# A helical minibinder against a Bacillota cytosolic protein

The surface covered by the binder was a largely helical face of a cytosolic protein from Bacillota, where a strip of hydrophobic side chains ran between lysines and acidic residues. Every judgement of binding here came from evaluating predicted structures by computation, and nothing was measured.

Target sequence: MGQESGVHEHDYEHKYRKQIVNRLARIEGHIRAVKEMTAEDRDCSEVLLQIAAVQKALDKAAKLLLKDHLENCVVKAVHHGNESKVLEDLTKALDSYIR

Starting binder, 77 residues: SPPLTEEERERKRRRLRRLNRRLRRLDREYKRAKAEEAARNAAQGSTEPSEESQRLSREIRGTLLAFDAVVSALLNN

Folding the sequences together gives this model.
Amino acid sequence: MGQESGVHEHDYEHKYRKQIVNRLARIEGHIRAVKEMTAEDRDCSEVLLQIAAVQKALDKAAKLLLKDHLENCVVKAVHHGNESKVLEDLTKALDSYIR
Amino acid sequence: SPPLTEEERERKRRRLRRLNRRLRRLDREYKRAKAEEAARNAAQGSTEPSEESQRLSREIRGTLLAFDAVVSALLNN
């Protein structure tokens, strides 16, 4: 009973969201491994290498989120012609991410 | 294709900042144009978009496409 109305209306968006969630889940596990390495007093250069890898993975996930949002903005512009809310959300996201 | 240099990445980031500022300006103008359109349409019993709001919508779409192209270049490198 708990998965009925909201999930089906969002199925066409879940393709990109599932990919993003999977990337974030891998990053979560990677961060956990780095935490364990640090607790075990592993060599600092090894830990820093892993932190750099986590940073790169986060950047790719963030760019995929941004591209997904941009594509939604373009699709909504084509189908609805009312872009004010979508554009506001996009420019807020850009202000936060792109410096 | 070869990966972007740091200088090329920085140029693309500057372009994204300019496009974002343009989007913010167009959004403000679009909101104002839509408010004026709504007042006129209420007075005249119309639902037609104004020429100004249609032009701004086209400029926003073009700016979004330019933005998407730059983001795609950064993602691939």
């Amino acid at each position: 009973m708990g998965q009925e109305s909201g999930v089906h209306e969002h199925d066409y968006e879940h393709k990109y969201r599932k990919q993003i969630v999977n990337r974030l889940a891998r990053i979560e596990g990677h961060i956990r491994a780095v935490k364990e390495m640090t607790a075990e007093d592993r060599d600092c250069s090894e830990v820093l290498l892993q932190i750099a890898a986590v940073q790169k993975a986060l950047d790719k996930a963030a760019k995929l989120l941004l591209k997904d949002h941009l594509e939604n903005c373009v699709v909504k512009a084509v189908h609805h012609g009312n872009e004010s809310k979508v554009l506001e959300d996009l420019t807020k996201a850009l202000d936060s991410y792109i410096r | 294709s070869p990966p972007l240099t740091e200088e090329e990445r920085e140029r693309k980031r500057r372009r994204l900042r300019r496009l974002n500022r343009r989007l913010r300006r167009l959004d403000r103008e679009y909101k104002r144009a839509k408010a004026e359109e709504a007042a006129r349409n209420a007075a005249q019993g119309s639902t037609e978009p104004s020429e100004e709001s249609q032009r701004l919508s086209r400029e926003i779409r073009g700016t979004l496409l330019a933005f998407d192209a730059v983001v795609s270049a950064l993602l691939n490198n």

The binder's first helix lay along target Leu87, Thr91, Leu94 and Asp95, and its second crossed target Lys63, Lys67, Leu70 and Val74. Each design was made from, and compared with, the best binder so far, called the template.

## Along the two helices

The first design, D27T/S72T, changed an aspartate resting on target Leu87 and a serine hydrogen-bonded to target Lys67. Predicted affinity rose, and this became the template. Both threonines kept those contacts, while binder Tyr30 and Ser57 gained hydrogen bonds to target Asn82. Removing a negative charge near target Glu88 may have helped, although neither change was tested alone.

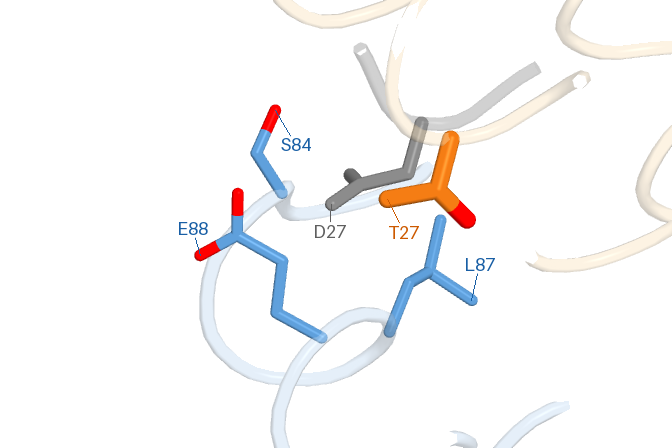
D27T beside target Ser84, Leu87 and Glu88, with the old side chain gray, the new one orange and target residues blue. Here and below, any dashes link polar atoms that lie close in one sampled model; the text follows the consensus of the predictions, so the two can differ.

L65V/V71A shortened side chains that touched target Val74 and Leu66, respectively. The modelled interaction weakened. The binder could not be placed reliably, perhaps because the smaller residues covered less of the hydrophobic strip.

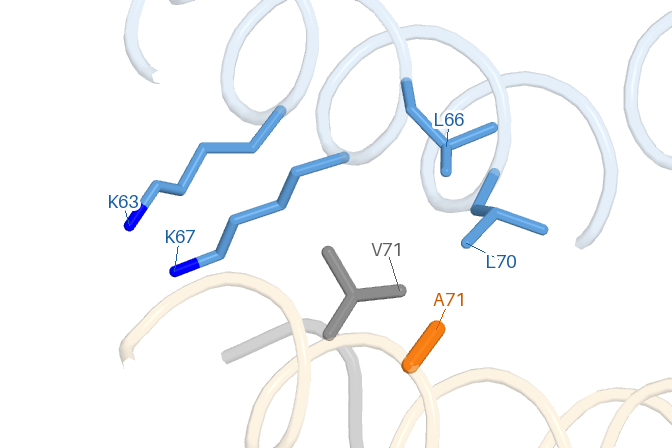
V71A with target Lys63, Leu66, Lys67 and Leu70.

In N20I/L75V, the asparagine had touched target Leu94 and hydrogen-bonded to Asp95, while the leucine had lain against target Lys63, Leu64 and Lys67. Predicted affinity fell, and no dependable pose emerged. Isoleucine's inability to form that hydrogen bond and valine's shorter reach were both plausible causes.

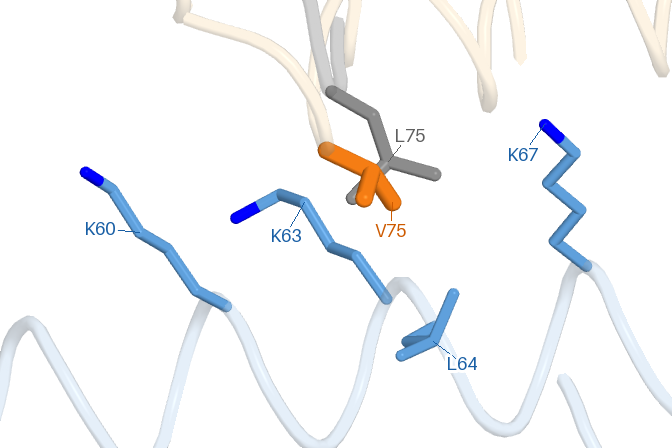
L75V with target Lys60, Lys63, Leu64 and Lys67.

L16W/T27Q enlarged a leucine grazing target Ile98 and the threonine on target Leu87. The pair was expected to reduce affinity. With the binding geometry uncertain, crowding remained only a possible explanation.

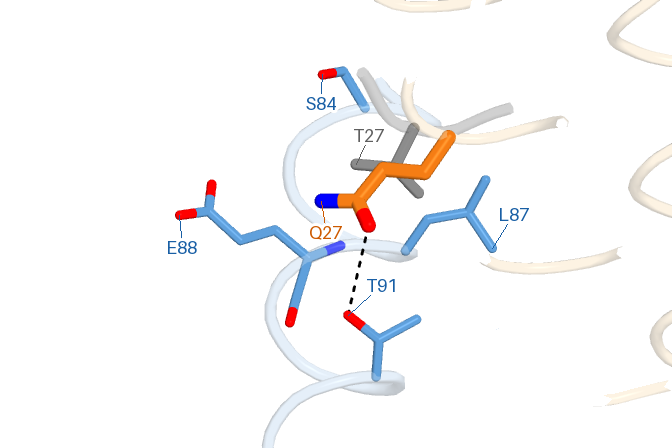
T27Q near target Leu87, Glu88 and Thr91.

L64K/L75M replaced one leucine lying on target Cys73 and Val74 and another on target Lys63, Leu64 and Lys67. Predicted affinity fell sharply, leaving no credible arrangement of the chains. Placing a charge against a nonpolar patch may have been costly, though methionine could have contributed.

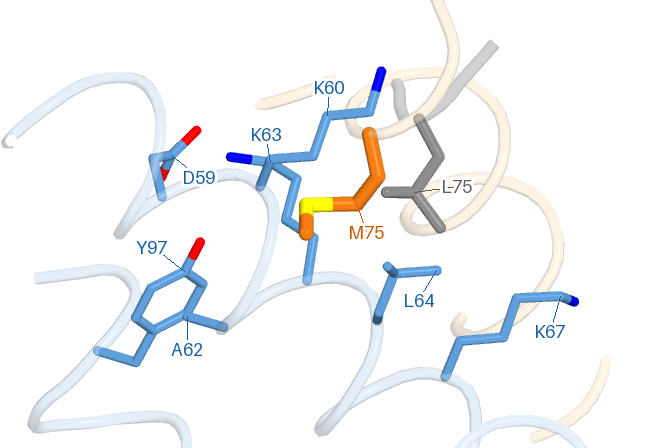
L75M, laid onto the template's pose, near target Lys60, Lys63, Leu64 and Lys67.

T27H/L75D altered the contact with target Leu87 and that same leucine beside target Lys63 and Lys67. These changes were predicted to destabilize the complex, and its pose was unresolved. The nearby lysines might have suited aspartate, but their hydrocarbon stems possibly mattered more than their charges.

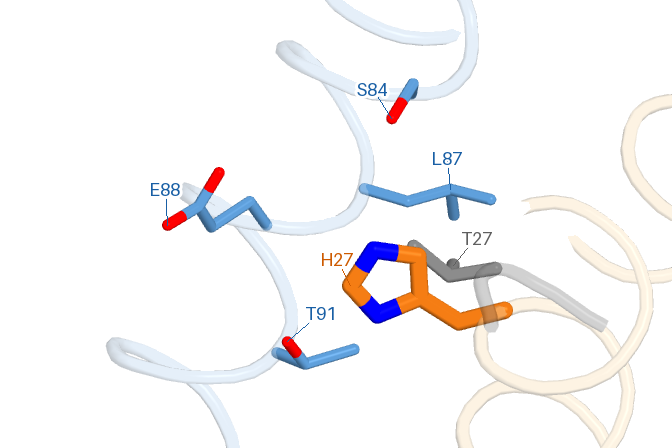
T27H among target Ser84, Leu87, Glu88 and Thr91.

## Around target Asp95 and Lys67

N20H/D68L replaced the asparagine bonded to target Asp95 and an aspartate that formed a salt bridge with target Lys67 but sat close to Glu71. The modelled interaction grew stronger, and both changes were carried forward. Binder His20 kept the hydrogen bond and nestled against target Leu94, Asp95 and Ile98, while binder Leu68 covered target Lys67, Leu70 and Glu71. Broader packing and relief of charge repulsion probably outweighed the lost salt bridge.

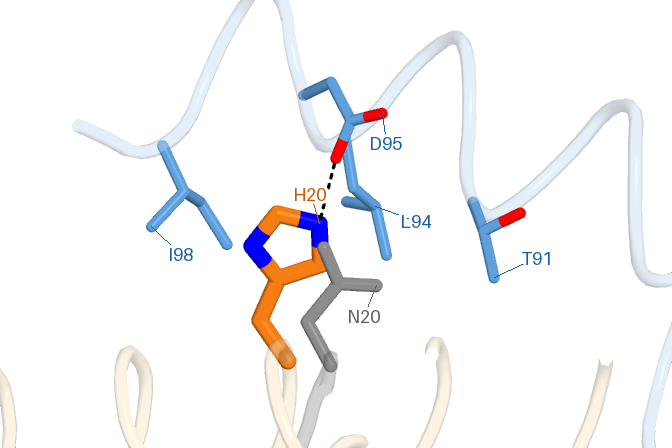
N20H with target Thr91, Leu94, Asp95 and Ile98.

I60R/T72D introduced charges where isoleucine had met target Leu87 and threonine had met target Lys67. Predicted affinity decreased greatly. No trustworthy pose remained, suggesting that one or both packing sites tolerated charge poorly.

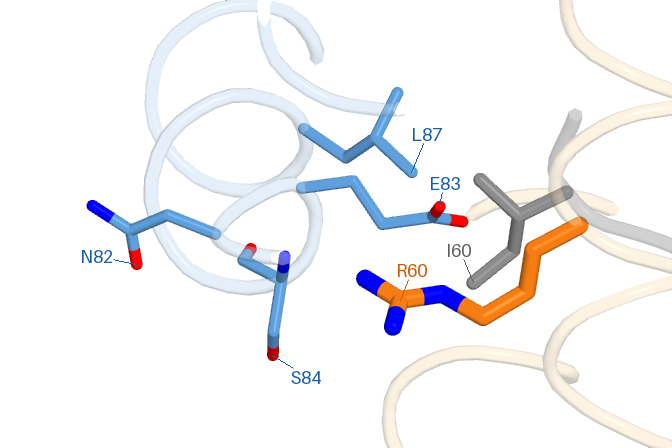
I60R near target Asn82, Glu83, Ser84 and Leu87.

H20L/T72M exchanged the histidine bonded to target Asp95 and the threonine against target Lys67. The modelled interaction became much weaker, with no settled placement. Leucine could not supply the hydrogen bond, and methionine may have been too long for its site.

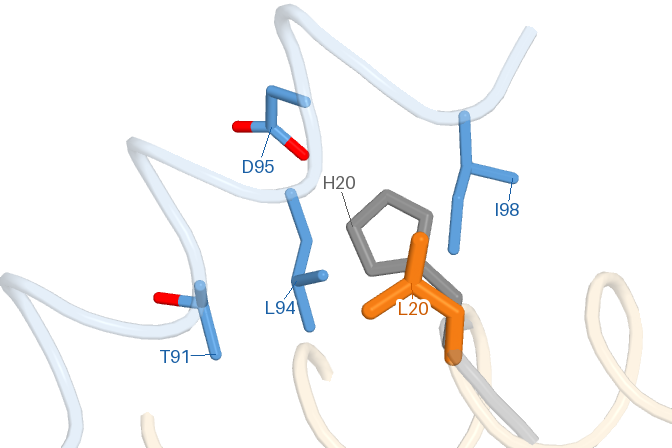
H20L, laid onto the template's pose, with target Leu94, Asp95 and Ile98.

H20N/L75A restored asparagine opposite target Asp95 and truncated the leucine spanning target Lys60, Lys63, Leu64 and Lys67. Predicted affinity decreased. Asparagine retained the hydrogen bond with less packing, and alanine reached only target Lys63, so lost contact at either site could have been responsible.

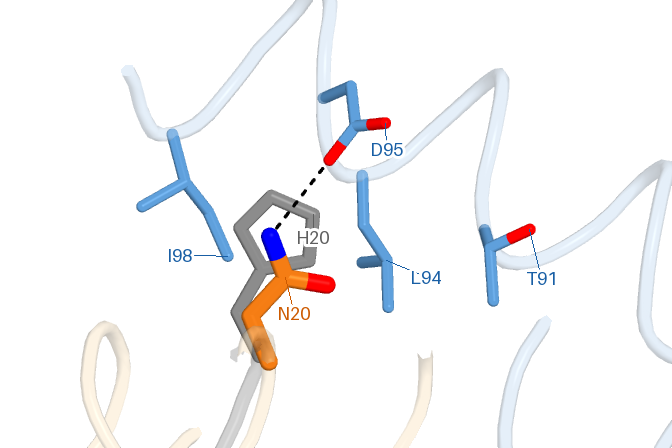
H20N beside target Thr91, Leu94, Asp95 and Ile98.

## The central hydrophobic strip

F67N/L68M changed a phenylalanine touching target Leu70, Leu94 and Ile98, and a leucine touching target Lys67, Leu70 and Glu71. Together they were predicted to destabilize the complex. Asparagine met only target Leu70, and methionine lost target Lys67, which pointed to thinner nonpolar coverage as the cause.

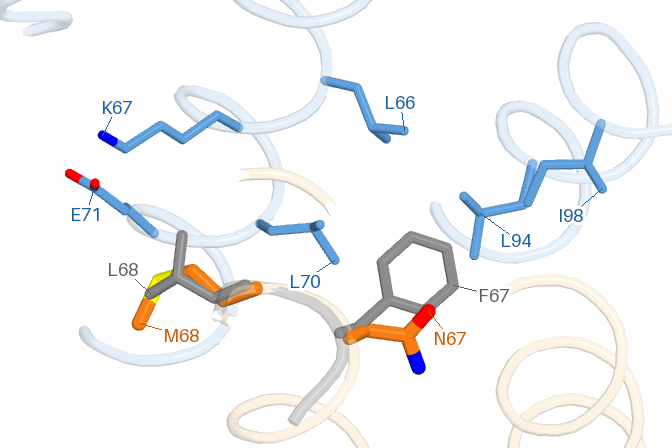
F67N/L68M with target Lys67, Leu70, Glu71, Leu94 and Ile98.

In H20Y/L64V, the histidine had bonded to target Asp95, and the leucine had only brushed target Leu70, Val74, Leu87 and Leu90. The modelled interaction weakened. Tyrosine reproduced histidine's contacts, whereas valine no longer reached target Leu87, and the first helix lost contacts with target Asn82 and Glu88. Either change might have shifted the binder's seating.

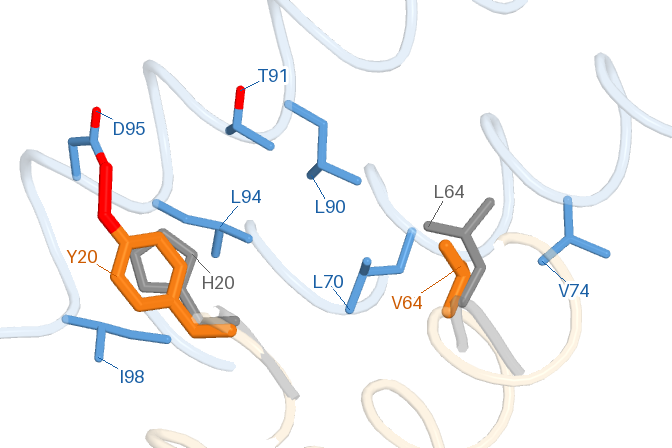
H20Y/L64V with target Leu70, Val74, Leu90, Leu94 and Asp95.

L64Y/F67L enlarged that loosely fitting leucine and reduced the phenylalanine on target Leu70, Leu94 and Ile98. Predicted affinity increased, making this the template. Binder Tyr64 settled against target Cys73, Ala77 and Leu90, binder Leu67 retained target Leu70 and Leu94, and binder Thr27 gained a hydrogen bond to target Thr91. Moving the aromatic bulk about one helical turn apparently matched the surface better.

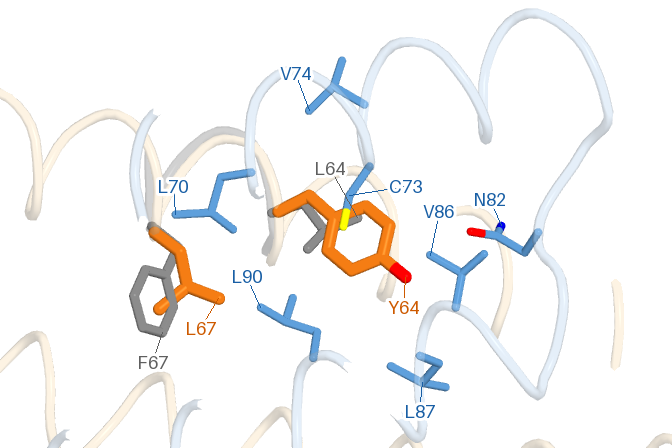
L64Y/F67L with target Leu70, Cys73, Val74, Leu87 and Leu90.

T27L/L68K replaced the threonine now bonded to target Thr91 and the leucine over target Lys67, Leu70 and Glu71. The combination was expected to reduce affinity substantially, and it gave no reliable pose. Likely liabilities included extra bulk and a lost hydroxyl at binder position 27, and a positive charge beside target Lys67.

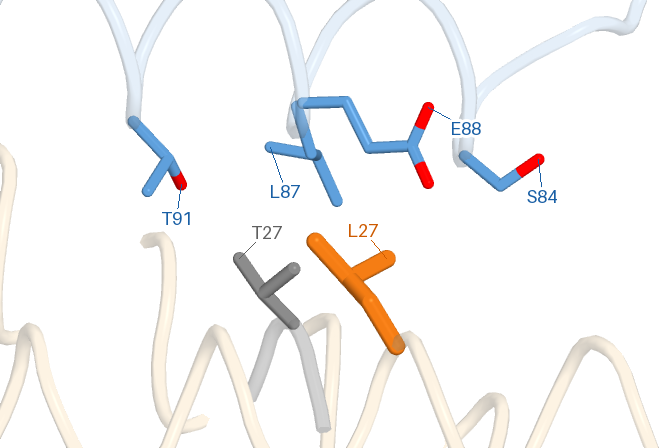
T27L near target Ser84, Leu87, Glu88 and Thr91.

## The rim and the target's Asn82 loop

K34H/N77Y changed two peripheral residues that had skimmed target Ser84 and Lys60, respectively. Predicted affinity fell. Histidine still made only marginal contact, and the terminal tyrosine found no consistent partner, so the contacts did not explain the result.

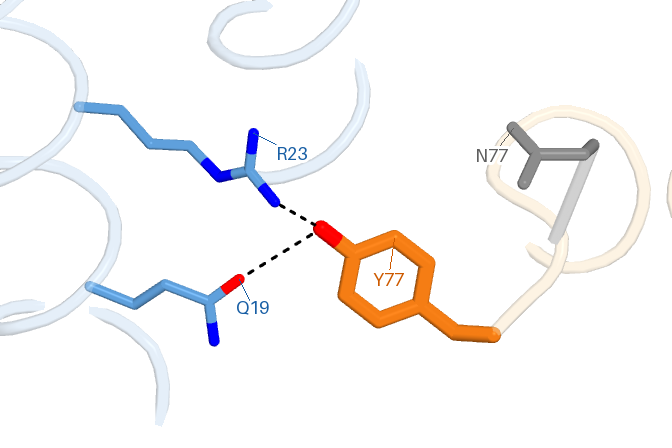
N77Y, with the old binder laid onto the new pose, and target Gln19 and Arg23.

In Y30F/R61Y, the original tyrosine had bonded to the backbone of target Asn82 and touched Ser84 and Leu87, while the arginine had scarcely reached target Ala77 and Asn82. The pair was predicted to stabilize the complex and was retained. Binder Phe30 lay against target Asn82, Glu83, Ser84 and Leu87, and binder Tyr61 covered target Val74, Ala77 and Val78. The added hydrophobic contact plausibly more than repaid the missing hydrogen bond.

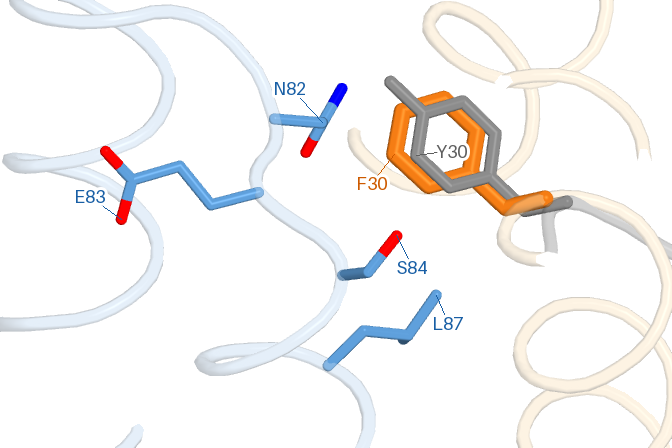
Y30F with target Asn82, Glu83, Ser84 and Leu87.

I60P/N77L replaced an isoleucine seated on target Asn82 and Leu87, and a terminal asparagine without a stable partner. Predicted affinity dropped steeply. The binder's position became uncertain, possibly because proline distorted the second helix while removing isoleucine's packing.

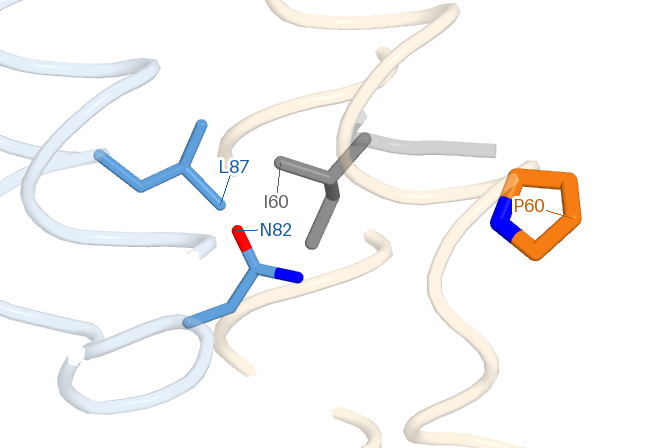
I60P, laid onto the template's pose, beside target Asn82 and Leu87.

## The interface as a whole

The best design was the template produced by Y30F/R61Y. It carried N20H/D27T/Y30F/R61Y/L64Y/F67L/D68L/S72T, had a confidently modelled interface, and far exceeded the starting binder in predicted affinity.

Final sequence: SPPLTEEERERKRRRLRRLHRRLRRLTREFKRAKAEEAARNAAQGSTEPSEESQRLSREIYGTYLALLAVVTALLNN

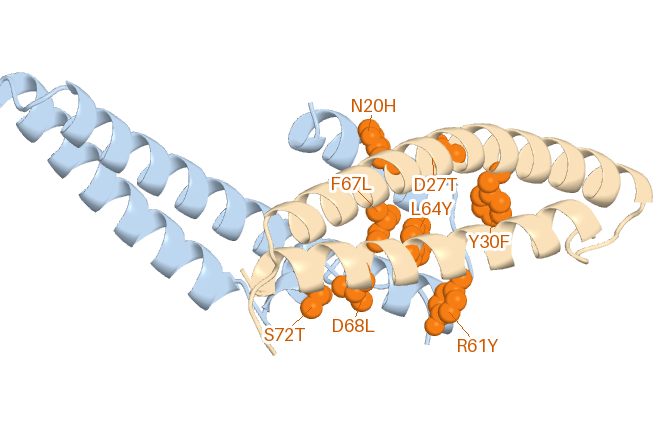
The final complex, with the target pale blue, the binder pale orange and side chains differing from the start as orange spheres.

Because changes came in pairs, preferences at single positions remained inferences. On the binder's second helix, the predictions favored a continuous, uncharged face: Ile60 against target Leu87, tyrosines at 61 and 64 over target Val74 and Ala77, and Leu67, Leu68 and Val71 around target Leu70. Binder Thr72 and Leu75 extended this face over the target's lysines.

On the first helix, they favored side chains that both packed and hydrogen-bonded, namely His20 at target Asp95 and the compact Thr27 at target Thr91, together with an aromatic ring at binder position 30 against the target's loop.

The predictions disfavored binders with charges at 60, 64, 68, 72 or 75, aliphatic residues at 20, larger residues at 27, a small polar residue at 67, shortened side chains at 64, 65, 71 or 75, or proline within the second helix.